Target, the molybdopterin-guanine dinucleotide biosynthesis protein MobB from Alkalihalobacillus: MDNGLNTWQISGFSNRGKTTLIEGILRKSKKRGLSIATIKHHGHGKKLAALDTGKDSWKHRQAGAVGSAVLAAETLQIQISKPTEWQLEDLLPLYEQADLDVILLEGYKNKTYPKLVLLKEEADLVLLSELTNIQAVVVWEKNLSGQIEDKPVFFINDVDEISEWLFKQWGV

Starting binder, a nanobody numbered sequentially along its chain: QVQLVESGGGLVQAGGSLRLSCAASGSSIKNKILGWYRQAPGKQRELVAAINTKGNTAYADSVKGRFTLSRDNAKNTVYLQMNSLKPEDTAVYYCNVLDDYDYWGQGTQVTVSS

The predicted pose of the binder on its target:
Amino acid sequence: MDNGLNTWQISGFSNRGKTTLIEGILRKSKKRGLSIATIKHHGHGKKLAALDTGKDSWKHRQAGAVGSAVLAAETLQIQISKPTEWQLEDLLPLYEQADLDVILLEGYKNKTYPKLVLLKEEADLVLLSELTNIQAVVVWEKNLSGQIEDKPVFFINDVDEISEWLFKQWGV
Amino acid sequence: QVQLVESGGGLVQAGGSLRLSCAASGSSIKNKILGWYRQAPGKQRELVAAINTKGNTAYADSVKGRFTLSRDNAKNTVYLQMNSLKPEDTAVYYCNVLDDYDYWGQGTQVTVSS
């Protein structure tokens, strides 16, 4: 707690509005002067598309480098592969160098950070008995809100209210 | 990496039953949350049943009481028992996992005639 870094998850099934909600939170947080970074779990073994196609760093990897990095003043770009799966904890020390107030995680079902859980359909309720450390639930429809006990409930479109609640939880 | 193949669909009269299977290969489903989705022509894919790693289930209101989801970790397979089928259950049925899995199989067609 001495560093004050808040790490929170935004969780839910595919197409439940996780990215849109994160974008809204980020826009509100930027206006408040907060430094926030994100980490997204890309599901199973599909390769990521390169953002640097045709640049020198990309050419290094095409020639055989397992990783490349470009440092430009205040920006770091890095791509690195290994034979085994990268873990979230491998990245956290790097983010600690960036003087962040918050890290937002999209996904990561097995992690126990404080989280918002997005629910769209009734069958999504299965997540409430699977996921841990749920701080609030965000629902698409009113009929889901009556089935949630002992947690704050927000509607997906109430981004201002959700963001202000989060700022209070983050102590900012 | 897990691969999922749906089977068990077919044509059935209203009031009838079908059992859908989702056979996994490539890795174990033991620690995965799985769902059955369906998509009727011109509609968005909807989640109708889900089962978590603890065996707890949840269902869309439209199928509650008629559909039962179960898992057999030894066979690496998830089943959807569909009873009291109605014409509005007609759709292609897909199974998938929570982790933003971009792969969707061919699905299995369920057609319920009146």

The site on MobB has two parts. A helical stretch from Glu122 to Glu130 faces mainly the binder's CDR2, while target loops bearing Phe13, His44 and Lys109 face mainly CDR3. All structures and outcomes here come from computation, with nothing measured in a lab. The starting binder is the current lead until a mutant improves on it.

## Mutant 1

How does predicted affinity change with L98G and Y103N?

Prediction: It holds about steady, and the current lead stays.

In CDR3, Leu98 rests against target Phe13, Lys109 and Leu127, whereas glycine only grazes Phe13. Binder position 103 gives up a faint touch on target His44. The contacts do not explain why losing this packing costs so little.

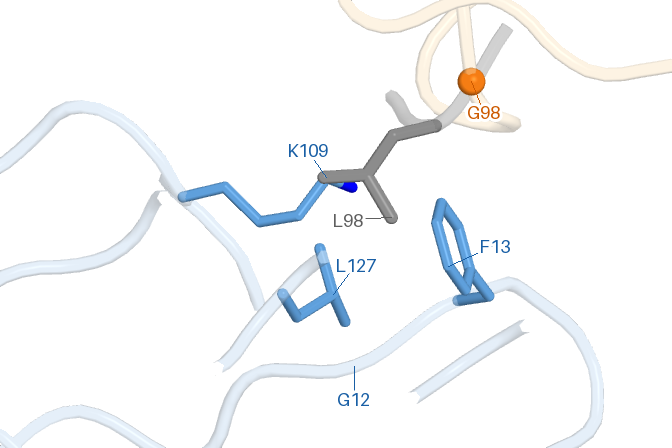
L98G beside target Phe13, Lys109 and Leu127, with the old side chain in gray, the new in orange and target residues in blue. These views use one predicted model apiece and draw its polar contacts as dashes; the discussion ignores those that don't recur across predictions.

## Mutant 2

Would N52P with D100I give a better binder?

Prediction: No, a far worse one, and the edits are dropped.

In CDR2, Asn52 hydrogen-bonds to target Ser129 and the Val126 backbone, while CDR3's Asp100 forms a salt bridge with target Lys18. The mutant cannot be placed reliably on the target. Proline donates no hydrogen bond and isoleucine has no charge, so either edit could be responsible.

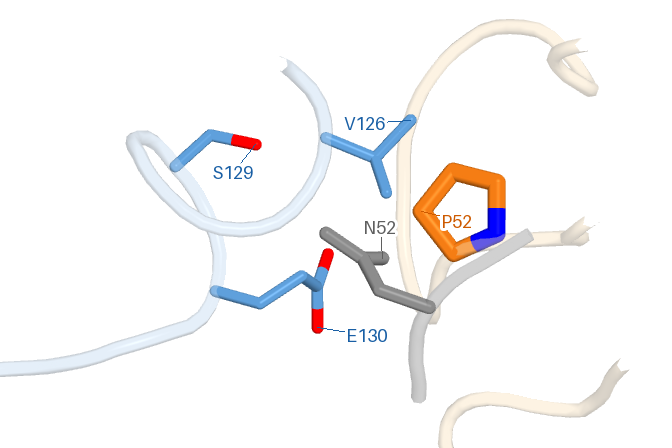
N52P beside target Val126, Ser129 and Glu130.

## Mutant 3

Imagine the current lead with N31I and A50I. How would its affinity compare?

Prediction: Much lower affinity is expected, so neither edit is kept.

The backbone of CDR1's Asn31 hydrogen-bonds to target Lys109, and CDR2's Ala50 sits against target Val126. No dependable complex emerges for the mutant. Isoleucine at 50 may crowd the helix, though N31I could also contribute.

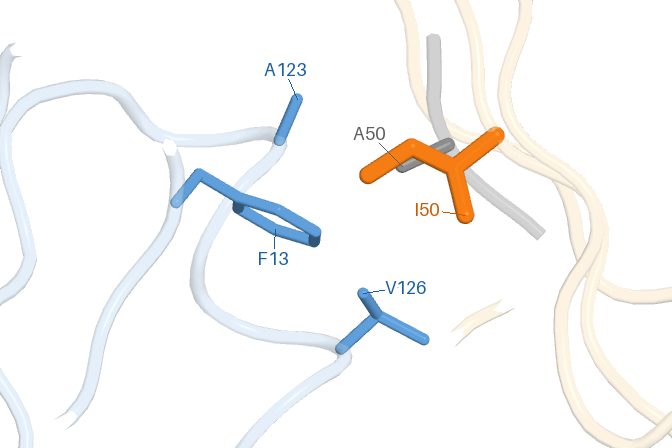
A50I with target Phe13, Ala123 and Val126.

## Mutant 4

Do N56D and Y59F hurt binding?

Prediction: No, modelled binding is essentially unchanged, and the current lead stays.

In CDR2, Asp56 keeps the hydrogen bond that asparagine makes to target Ser129. Either ring at binder position 59 only brushes target Glu122 and Ala123. Nearby packing shifts, but the preserved contacts plausibly explain the tie.

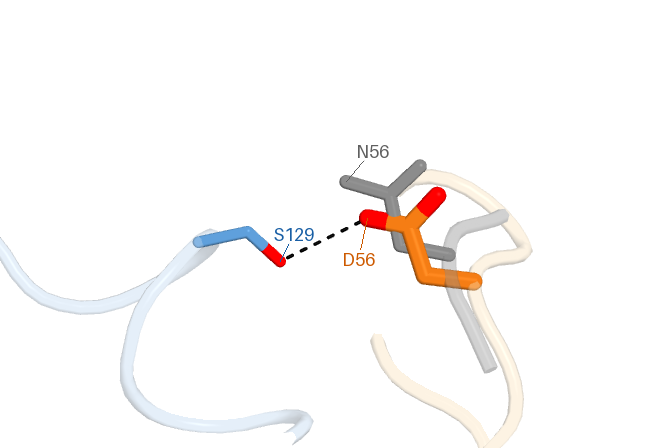
N56D next to target Ser129.

## Mutant 5

What do T53V and L98G do to target engagement?

Prediction: Probably far weaker engagement, and the pair is set aside.

CDR2's Thr53 hydrogen-bonds to target Glu130 through both backbone and side chain. Valine lacks its hydroxyl, glycine removes the binder side chain that meets target Phe13, and the mutant's position becomes uncertain. Since mutant 1 tolerates L98G, suspicion falls on T53V or the combination, but the contacts do not settle the cause.

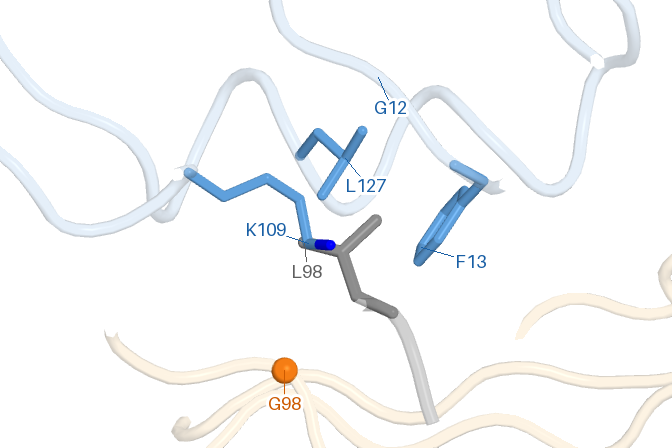
L98G with target Gly12, Phe13, Lys109 and Leu127.

## Mutant 6

Does the mutant with A50W and N52E bind more tightly or more loosely than the current lead?

Prediction: Far more loosely in the modelling, so neither edit goes forward.

Binder Ala50 and Asn52 both lie against target Val126, and their larger replacements yield no trustworthy pose. Tryptophan may not fit, and glutamate may be repelled by target Glu130.

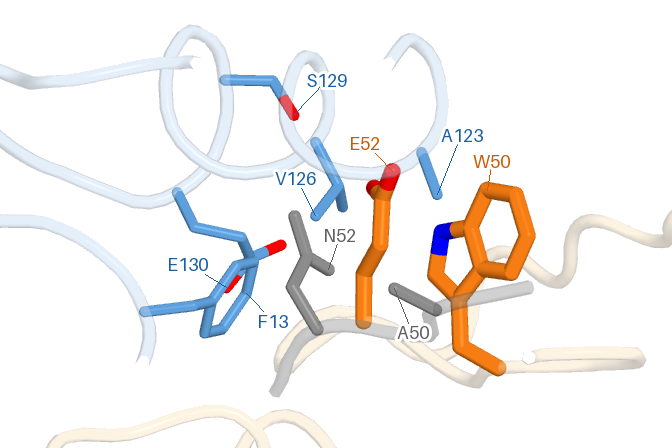
A50W and N52E among target Phe13, Ala123, Val126, Ser129 and Glu130.

## Mutant 7

How does predicted affinity change with I33H and N56F?

Prediction: It rises, and this mutant becomes the current lead.

In CDR1, His33 retains isoleucine's packing against target Phe13 and Glu130 and adds a hydrogen bond to Glu130. Binder Phe56 lies against target Ser129 in place of hydrogen-bonding to it, and binder Lys54 loses its bond to that serine's backbone. The new polar contact, the ring's broader surface or both may outweigh those losses.

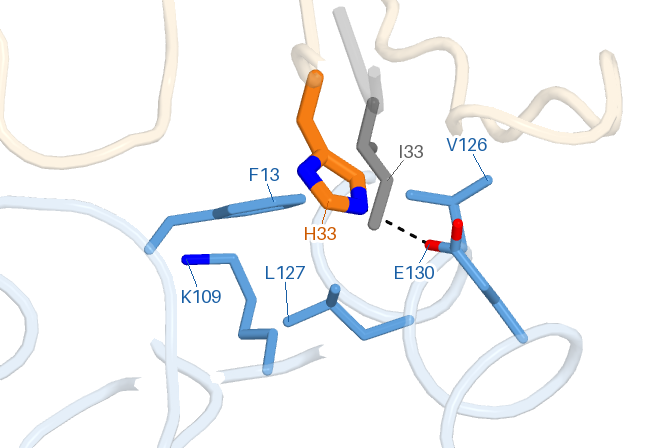
I33H among target Phe13, Lys109, Val126, Leu127 and Glu130.

## Mutant 8

Would A50T with N52D give a better binder?

Prediction: No, a far worse one, and the current lead stands.

Binder Ala50 now touches target Ala123, while binder Asn52 still bonds to the target's Val126 backbone. The mutant has no reliable placement. Aspartate matches asparagine's size but swaps a hydrogen-bond donor for negative charge near target Glu130. That change, or threonine's extra bulk, may be the cause.

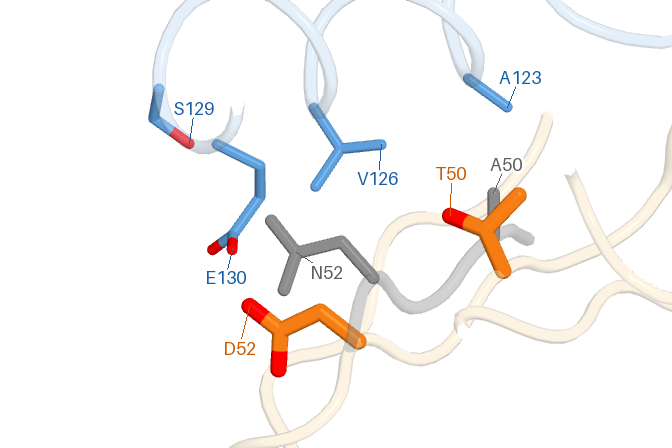
A50T and N52D beside target Ala123, Val126, Ser129 and Glu130.

## Mutant 9

Imagine the current lead with H33I and L34M. How would its affinity compare?

Prediction: Comparable affinity is expected, so the binder keeps His33 and Leu34.

The restored isoleucine contacts target Phe13 and Glu130 without histidine's hydrogen bond, and neither residue at binder position 34 makes a lasting contact. This suggests that the bond is dispensable and N56F matters more in mutant 7, although L34M clouds the comparison.

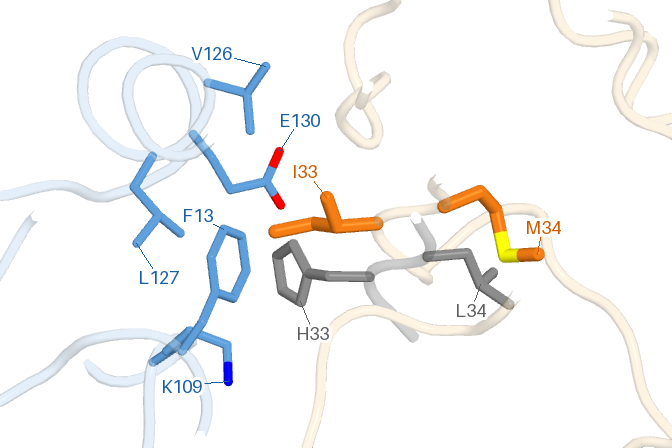
H33I and L34M, with target Phe13, Lys109 and Glu130 among the residues drawn.

## Mutant 10

Do N52Y and K54I hurt binding?

Prediction: Yes, modelled binding suffers greatly, and both are dropped.

Binder Asn52 and Lys54 both lean on target Glu130, and the mutant gives no convincing complex. Tyrosine may be too large for the space by the helix, and isoleucine removes a positive charge near the glutamate.

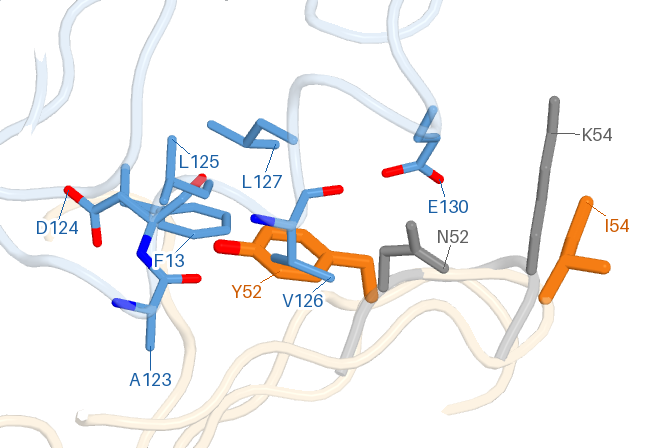
N52Y and K54I laid onto the earlier design's pose, with target Phe13, Ala123 through Leu127, and Glu130.

## Mutant 11

What do N52S and Y101Q do to target engagement?

Prediction: Probably stronger engagement, making this the current lead.

Binder Ser52 trades asparagine's hydrogen bonds with target Val126 and Ser129 for one with Glu130, which binder Phe56 now also reaches. In CDR3, Gln101 loses tyrosine's glancing contact with target Ser14, and Asp100 loses its salt bridge to target Lys18. A smaller donor may seat CDR2 better, but neither edit is tested alone.

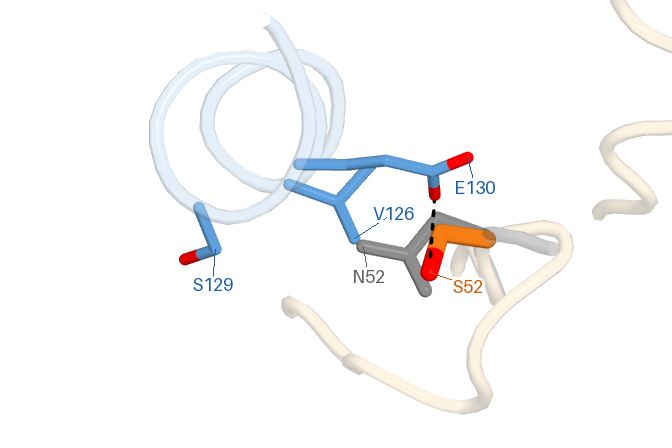
N52S beside target Val126, Ser129 and Glu130.

## Mutant 12

Does the mutant with F56V and L98Q bind more tightly or more loosely than the current lead?

Prediction: Far more loosely in the modelling, so neither edit is kept.

Binder Phe56 covers target Ser129 and Glu130, while binder Leu98 meets target Phe13 and shares a backbone hydrogen bond with Ser14. The mutant's pose is unresolved. Shortening one side chain and making the other polar may weaken both parts of the interface at once.

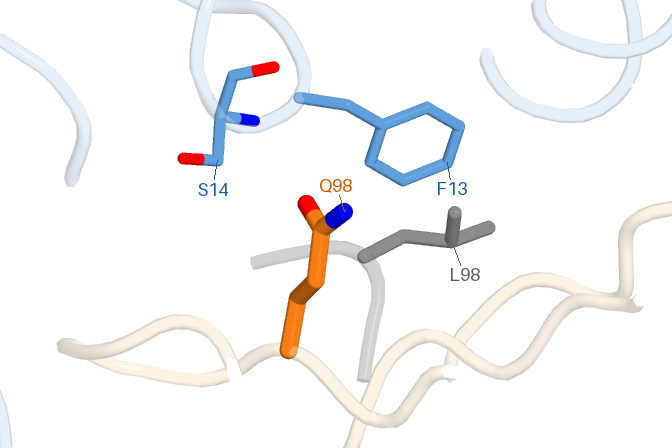
L98Q laid onto the earlier design's pose, beside target Phe13 and Ser14.

## Mutant 13

How does predicted affinity change with A58V and Y59H?

Prediction: It falls, and the current lead stays.

CDR2's Ala58 nestles against target Ala123 and Val126, whereas valine contacts Leu125 and Val126. Binder Ala50 loses its own contact with that target valine, and binder position 59 remains marginal. Added bulk at 58 may shift CDR2 along the helix, though Y59H cannot be ruled out.

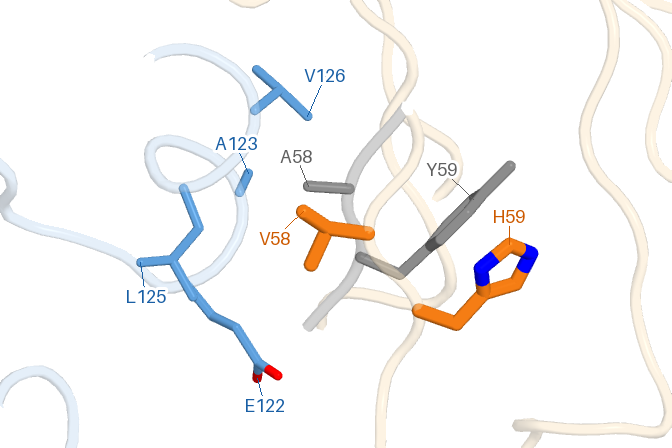
A58V and Y59H beside target Glu122, Ala123, Leu125 and Val126.

## Mutant 14

Would T53I with D100F give a better binder?

Prediction: Yes, a better binder is expected, and it becomes the current lead.

Binder Ile53 loses threonine's hydrogen bonds to target Glu130, but neighbouring Lys54 forms its own. In CDR3, Phe100 extends aspartate's contact with target Gly43 to His44, which also gains a hydrogen bond with binder Asp102. The gain plausibly reflects aromatic packing on this loop together with rearranged bonding at the helix.

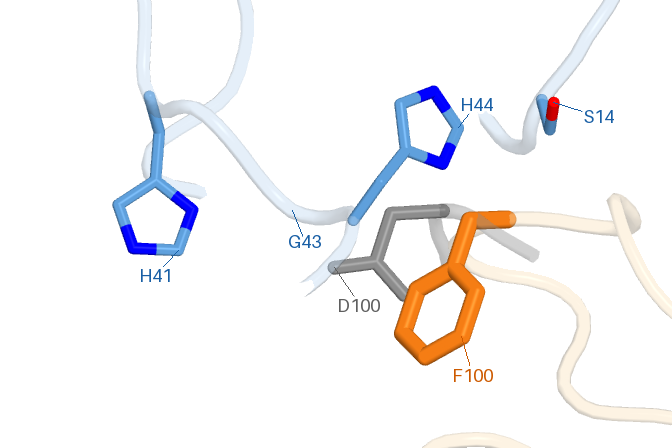
D100F beside target Ser14, His41, Gly43 and His44.

## Mutant 15

Imagine the current lead with Q101D and D102G. How would its affinity compare?

Prediction: Computed affinity is roughly unchanged, so the edits are not carried forward.

Binder Asp101 hydrogen-bonds to target Ser14 and Asn15, which glutamine only skims, while binder Gly102 forfeits the bond to target His44. The gain and loss may cancel.

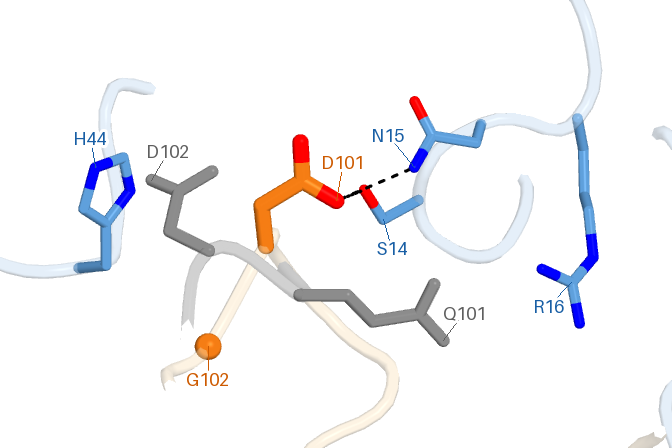
Q101D and D102G with target Ser14, Asn15, Arg16 and His44.

## What the predictions favor

The best design overall is mutant 14, which carries I33H, N52S, T53I, N56F, D100F and Y101Q. It has a confidently modelled interface and is predicted to bind far better than the start.

Its sequence: QVQLVESGGGLVQAGGSLRLSCAASGSSIKNKHLGWYRQAPGKQRELVAAISIKGFTAYADSVKGRFTLSRDNAKNTVYLQMNSLKPEDTAVYYCNVLDFQDYWGQGTQVTVSS

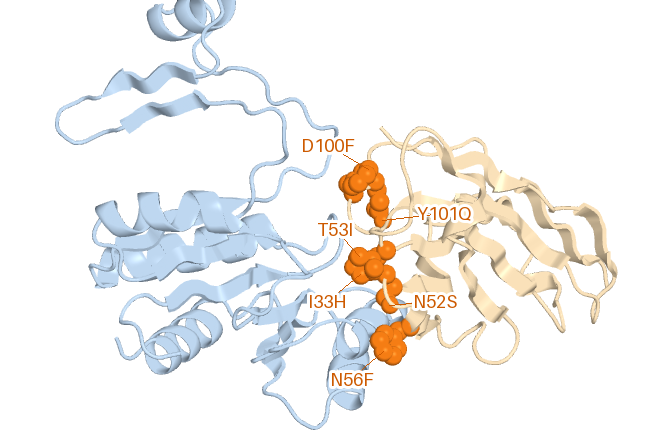
The final complex, with the target pale blue, the binder pale orange and side chains that differ from the start as orange spheres.

At the helix, the predictions favor surrounding target Glu130 with hydrogen-bond partners, here binder His33, Ser52 and Lys54, with an aromatic ring at 56. Isoleucine also appears to serve at 33. Alanines at binder positions 50 and 58 suit target Ala123 and Val126, while the binder's framework Leu47 holds target Glu121 and Ala123.

At the loops, the favored design sets binder Leu98 against target Phe13, pairs binder Asp99 with target Lys109, and brings binder Phe100 and Asp102 to target His44.

Because the edits come in pairs, rules for single positions are inferences. With that caution, the predictions favor keeping 52 a small, neutral hydrogen-bond donor and avoiding proline, acids or a large ring there. They also argue against enlarging 50 or 58, and against giving up the hydrophobic bulk at 56 and 98 together.